Reshaping an antibody Fv against an Alcaligenaceae ATPase

The surface covered by the binder is a mostly helical patch on an ATPase from Alcaligenaceae, where helices and a short connecting loop present a mixture of nonpolar, polar and charged groups. The target sequence may represent a single domain of the protein. All structures and outcomes described here are computed predictions, plausible perhaps, but not measured.

Target sequence: MSVYIENVSALFILGHAGTGKTFLTNHFVASQRKSGHSWCVLDKDVVSEVWSGALLSAHGHDPNDRDSPFFKEAIRDLGYQGTLRIGRDQLELGTNVVFPAPWSRELASGALFSAAALNLPEHTRLGHVWLDLPIDVRKARIISRGDPRDQWKLDHWDDYVRGLKRPAAVSDGRVPVLDASLPIDEQITFLNNLAQGAS

Starting Fv: VH: EVQLQQSGAELVKPGASVKLSCKASGYTFTYYSMHWVKQRPGQGLEWIGLINPESGSAYYNEKFKTRATLTVDKSSSTAYMQLSSLTSEDSAVYYCARLVVLKARIYFGVWGTGTTVTVSS VL: QIVLTQSPALMAASPGEKVTITCSVSSSVSSMGLHWYQQKSETSPKPWIYGASNLVSGVPIRFSGSGSGTSYSLTISSLEAEDAATYYCQQFNNLRTTFGGGTKLEIK

Co-folded model of the target and the binder:
């Protein structure tokens, strides 16, 4: 293959905890496979889980910490960097990639809109969607999962909610919004349109 | 349909341990926490704890934290509860239960069949 | 830890009577996380009322739930023989959950 692989796509499925990024991602990929399209799921949490707890423990921190300044400053970027490195290799091989995660720092800097800034192949088609969900439904989904890494959020719910920020790129329309309460087939239709570049 | 099938009755001696199983079917096992609930004869329901099947991490009611161990086997969609240092007060029916989320309400919509444990001296 | 106190612990009533069971919560909780279960002898509990006032599918309309904050109730407008059971309230607003002690309802 040469520099003209124009059908290779990277789709960023964004949103706060409890919006159903993983559930939607898995159904989208299954739907695309039925249509003959291959996507690799690169979930930053899955990629980084092997080392995040170990690094936290080695520095005397709670291995379940995902919300502290220490985690955000020392560990967070490693997961995103590893995820992008794998994504580059998949895209170079002609495989589409979906990235379910918040990507808040990369959204704020604008890097998420540039394949070059992400060190992805030059001809990669970038797609973005922000999952939106009422805060009480998000809380219910977080509780239903029962993950110890969400304990701080649930114990300090009001503080957590007060600290939430909608990214500027979402507010100004650069990133389209998807209502995560819609039936799953309507959400998949929205994503299929993004994957085809119709948005 | 979502089902939780629990292991059969156990007769054990004081001081021993027991390991109970709960086999899930009809849903993606790793997407929902599994909860365990104790009920002594003629008494109410007491929450023991939960486990996240994806991570294997568990939360416990403080009362059970030192004696209960929750685990999962993802390949067989089965959750386990081991209870150690058994006494007669541990003679009970033990349920596994899964959450249902409906209009942002969270309750135990699916219960296991229950396992009776009898601790006999 | 949040404690739920049910009253009465045991009661008997005749068919056709109105029955009210109460659940007192040690600190205020969201009604969205207050639930009721029905349990008959030798069976698993069944979800009955969720979010304080919503009937689970298949629950007879003679059942209702109400309340907020620290005080909740389950009401049977006209008792039927099949309603003999133990009823449990539950709070579930966080990872941890607690149950009331139960109210055993018998038919006279």

Residues are numbered sequentially along each chain, rather than by an antibody convention. Binder residues carry the prefix VH or VL, and unprefixed residues belong to the target. Each candidate is made from, and compared with, the best design so far, called the template. The first template is the starting Fv, which the model cannot place on the target with confidence.

VH S33T, in CDR-H1, leaves the calculation indifferent. Threonine keeps the hydroxyl of serine and adds a methyl group, but the Fv has no reliable placement with either residue, so there are no contacts to compare. The template keeps serine.

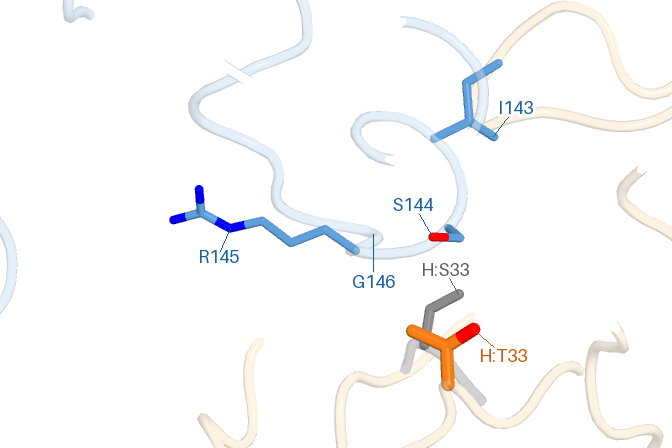
VH S33T near target I143, S144, R145 and G146, with the old side chain in gray, the new one in orange and target residues in blue. In every panel, a dashed line is a polar contact in that particular model; the discussion ignores those that don't recur across predictions.

VH Y32V, at the neighboring position, is favored by the calculation. The Fv now settles on the target, although the valine itself only grazes S144. So faint a contact hardly explains the gain, and removing the bulky ring may simply let CDR-H1 approach the surface. This candidate becomes the template.

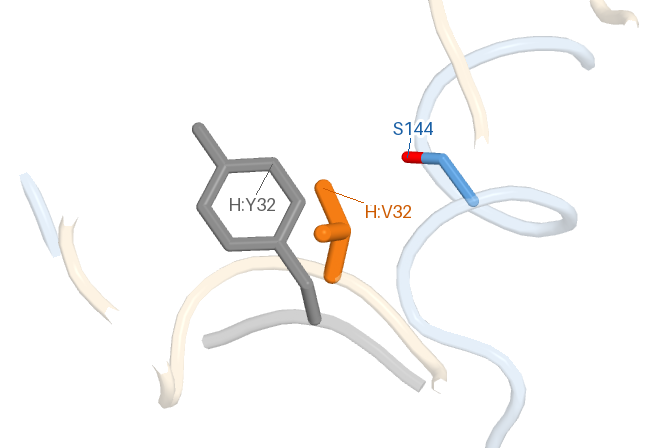
VH Y32V beside target S144.

With VL F92W, in CDR-L3, the calculation shows no real preference. Phenylalanine rests against I143, whereas the larger tryptophan makes no persistent contact with the target. Since that loss costs little, an aromatic ring against I143 appears dispensable. The template is unchanged.

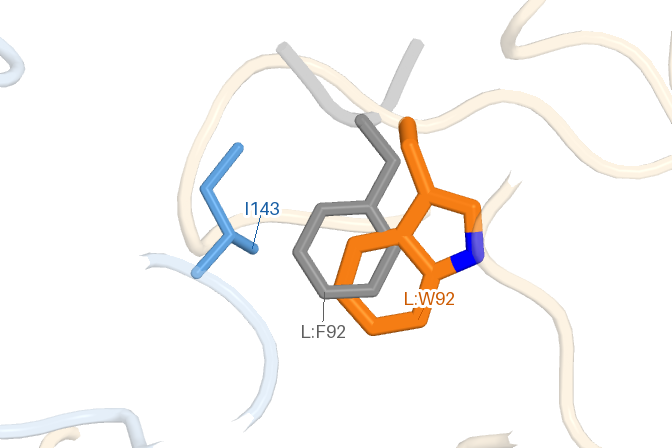
VL F92W beside target I143.

VH S57D, in CDR-H2, is disfavored. The serine lies against P148 in the target's loop, and with aspartate the Fv no longer docks reliably. Proline offers a carboxylate no hydrogen-bond donor, so the charge may be shielded from water without compensation. Serine stays.

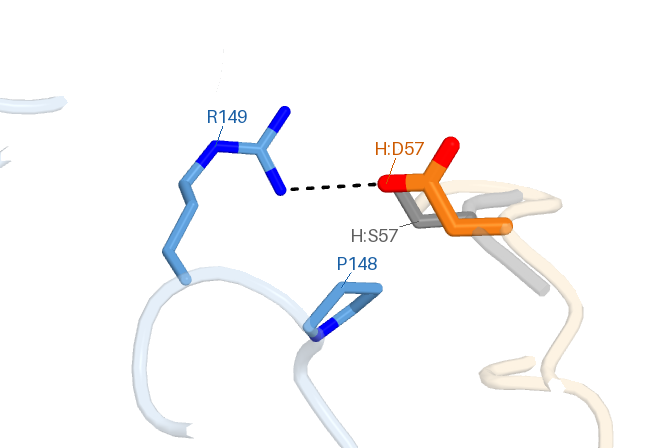
VH S57D with target P148 and R149.

The calculation favors VH I106P, in CDR-H3. Proline packs against A140 and I143 just as isoleucine does, and VH L99 now reaches I143 as well. The proline ring restricts the backbone, and it plausibly holds the loop in a shape that brings more nonpolar surface onto this helix. The replacement joins the template.

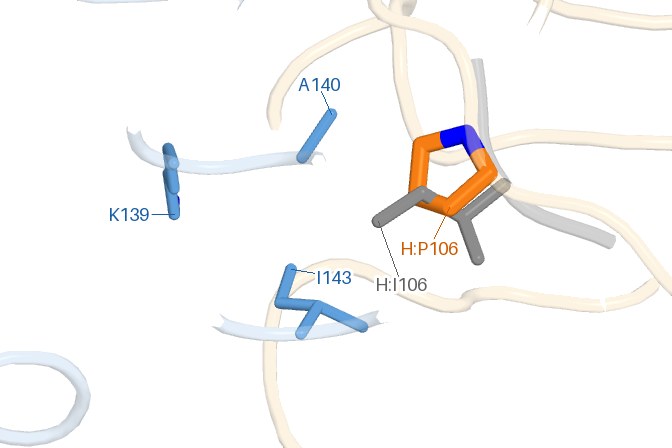
VH I106P with target K139, A140 and I143.

VH Y31K + VH P106T is disfavored by the calculation. In CDR-H1, tyrosine lies against the ring of F23, while lysine finds no lasting partner. In CDR-H3, threonine gains a hydrogen bond to the backbone of A140 and packs against I143 and S144, but VH L99 loses its contact with I143. The new hydrogen bond seemingly fails to repay the lost packing, though the cost cannot be divided between the replacements. Neither is kept.

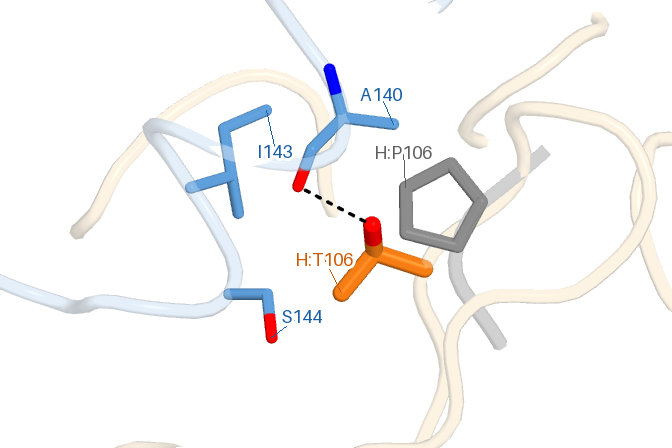
VH P106T with target A140, I143 and S144.

VL N94Y, in CDR-L3, is strongly disfavored. Asparagine hydrogen-bonds to Q151 and D155 and leans on L154, whereas the tyrosine candidate has no dependable placement. A rigid aromatic ring probably cannot present its polar group to these residues as the amide does. The template keeps asparagine.

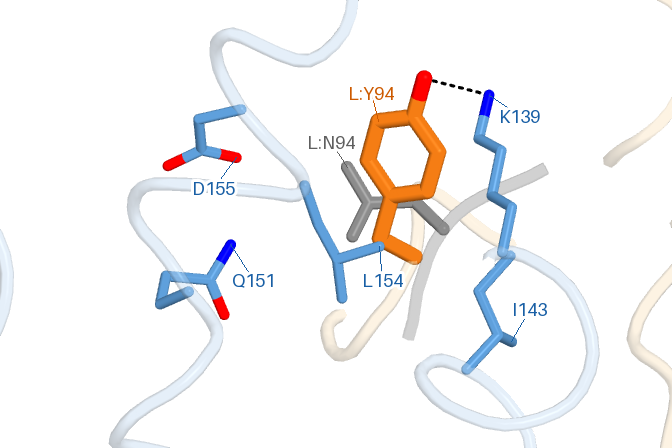
VL N94Y with target K139, I143, Q151, L154 and D155.

VL N94R + VL L95K is also heavily disfavored, and the model cannot settle on a complex. Besides exchanging the asparagine, this candidate removes a leucine that nestles against G146, Q151 and L154. A lysine charge could be awkward in such a close-packed spot, but this comparison cannot tell which replacement does the damage. The template stands.

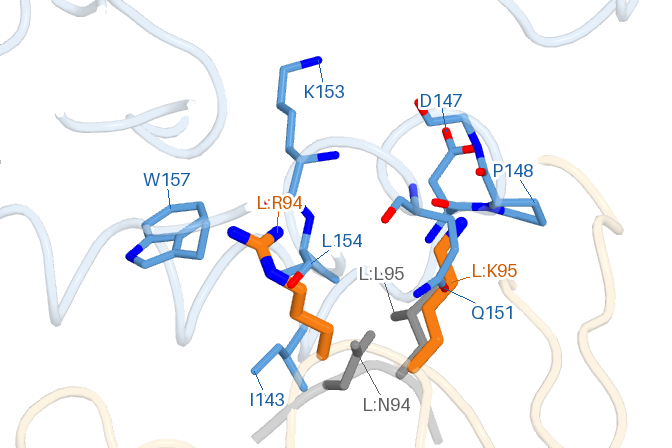
VL N94R + VL L95K overlaid on the template's pose, with target residues including I143, P148, Q151 and L154.

VH S33R + VH A104D + VL L95D is strongly disfavored by the calculation, and the binding position becomes uncertain. In the template, VH S33 hydrogen-bonds to the backbone of S144, partly through its own backbone, an approach that may leave no room for arginine. VH A104, in CDR-H3, sits against D136 and V137, where aspartate would face a like charge. VL L95 again exchanges its nonpolar packing for a charge. Any of these could be responsible, and all are discarded.

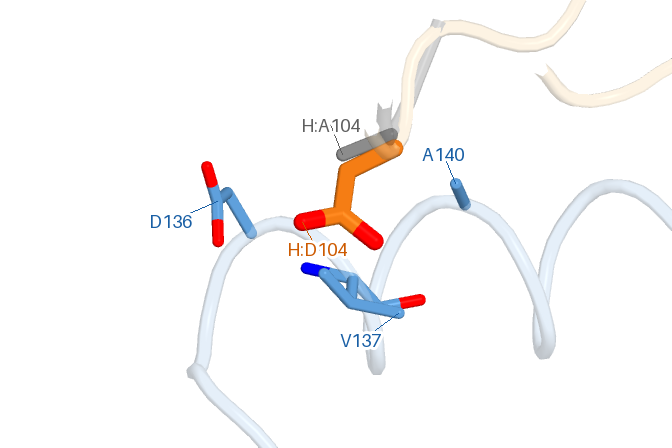
VH A104D overlaid on the template's pose, with target D136, V137 and A140.

VL L95S is disfavored by a wide margin. Serine forms a hydrogen bond to Q151 but gives up the leucine's packing against G146, Q151 and L154, and the adjacent VL N94 loses its hydrogen bonds to Q151 and D155. The leucine therefore seems both to fill space and to position its neighbor, a reading consistent with the candidates carrying lysine or aspartate here. Leucine is retained.

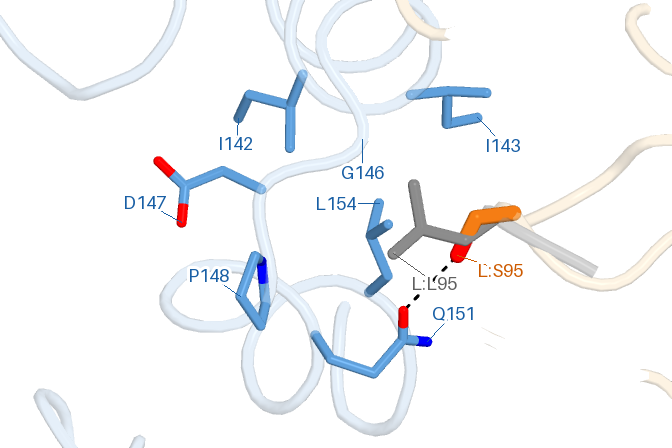
VL L95S with target residues including G146, D147, P148, Q151 and L154.

The calculation strongly disfavors VH S33Y + VL N93Y, which yields no trustworthy complex. Both original residues are small and polar: VH S33 bonds to the backbone of S144, and VL N93, in CDR-L3, bonds through its backbone to K139. Such bonds require a close approach that tyrosine rings might obstruct, although neither replacement is tested alone. The template does not change.

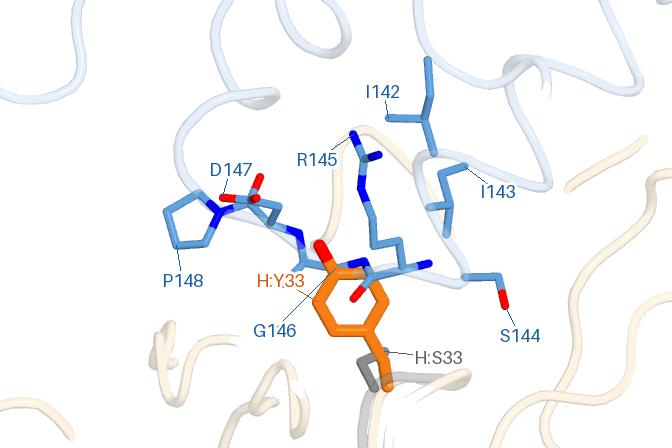
VH S33Y overlaid on the template's pose, with target I142 through P148.

VH V101I + VH L102E, both in CDR-H3, is favored. Valine only brushes A140 and S144, while isoleucine, longer by a carbon, packs against both and against R141. At VH 102, neither leucine nor glutamate engages the target consistently. Fuller packing is the visible explanation, but the glutamate may contribute indirectly, and the effects are not separated. Both enter the template.

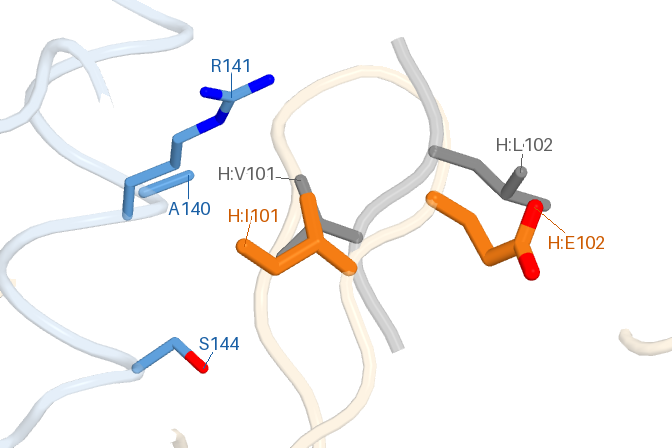
VH V101I + VH L102E with target A140, R141 and S144.

VH S33E is strongly disfavored by the calculation. The serine's hydrogen bonds to the backbone of S144 give way to a complex that cannot be placed with confidence. Because this replacement is made alone, it shows that a change at VH 33 suffices to upset the modelled interface. The candidates containing arginine or tyrosine here fare similarly, suggesting a limit on size, whatever the charge. The much smaller threonine was tried only before the Fv had a defined position. Serine remains.

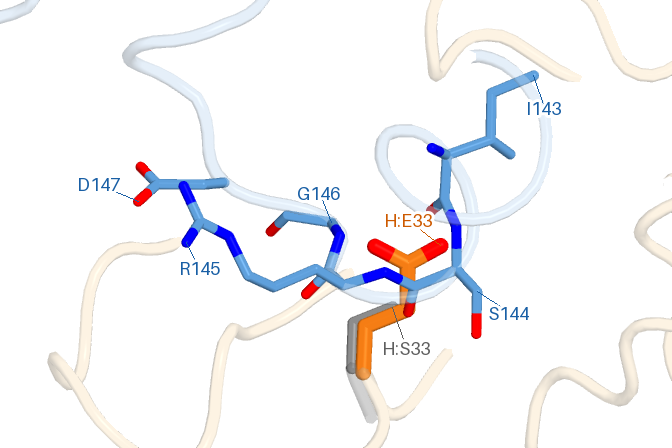
VH S33E overlaid on the template's pose, with target I143 through D147.

VH E54D + VL F92L + VL N94R is favored by the calculation. Neither acid at VH 54, in CDR-H2, holds a contact with the target, and leucine at VL 92 preserves the packing on I143. Arginine at VL 94 exchanges the asparagine's hydrogen bonds for a salt bridge with D155 and packs against L154 and D155, while VL L95 extends its contacts to D147 and P148. The salt bridge is an attractive explanation, though no candidate isolates it. That arginine is accommodated here also points to VL L95K as the likelier cause of the earlier loss with VL N94R + VL L95K. All three replacements are carried forward.

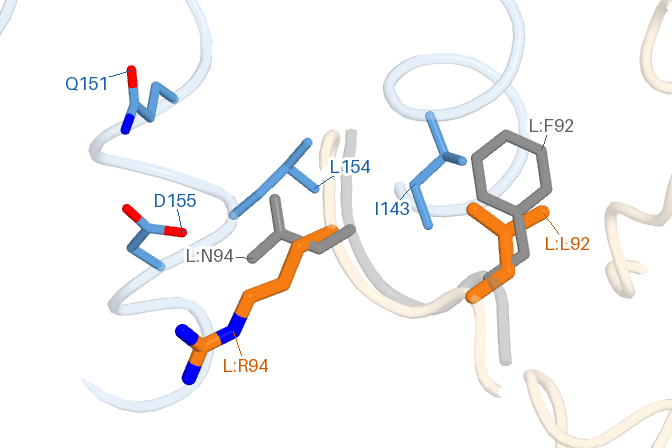
VL N94R + VL F92L with target I143, Q151, L154 and D155.

VH S33Y + VH N52L + VH S55H is sharply disfavored, leaving the Fv without a reliable placement. In the template, VH S33 bonds to the backbone of S144, VH N52 in CDR-H2 bonds to that of R145, and VH S55 makes only glancing contact with E49. Tyrosine probably crowds the first site, and a leucine side chain cannot hydrogen-bond at the second, but the individual costs are unknown. The template is retained.

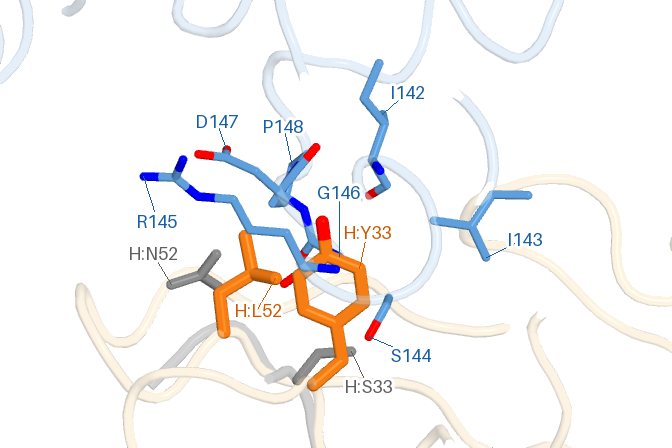
VH S33Y + VH N52L overlaid on the template's pose, with target I142 through P148.

The best design overall carries VH Y32V + VH E54D + VH V101I + VH L102E + VH I106P + VL F92L + VL N94R. The calculation greatly favors it over the starting Fv, and its interface is predicted with confidence.

Final Fv: VH: EVQLQQSGAELVKPGASVKLSCKASGYTFTYVSMHWVKQRPGQGLEWIGLINPDSGSAYYNEKFKTRATLTVDKSSSTAYMQLSSLTSEDSAVYYCARLVIEKARPYFGVWGTGTTVTVSS VL: QIVLTQSPALMAASPGEKVTITCSVSSSVSSMGLHWYQQKSETSPKPWIYGASNLVSGVPIRFSGSGSGTSYSLTISSLEAEDAATYYCQQLNRLRTTFGGGTKLEIK

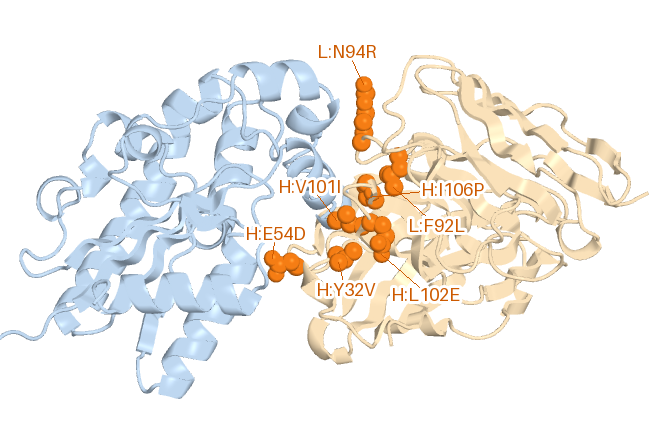
The whole final complex, with the target in pale blue, the binder in pale orange and side chains that differ from the start as orange spheres.

The predictions favor a binder that covers the helix from D136 to R145 with nonpolar side chains: VH L99, VH I101, VH P106 and VL L92 around A140 and I143, with VH A104 and VL M32 near D136. At the end of that helix, they favor small polar residues, VH S33 and VH N52, that bond to the target backbone, and valine over tyrosine at VH 32. The following loop and helix are best met by leucine at VL 95, supported by VH L50 on G146, VH S57 on P148 and VH Y59 hydrogen-bonding to Q151. VL 94 suits a donor that reaches D155, either asparagine or the arginine of the best design, while VH Y31 packs on F23 and bonds to N26. The replacements to avoid, by these predictions, are large residues at VH 33, aspartate at VH 57, tyrosine at VL 94, and polar or charged residues at VL 95.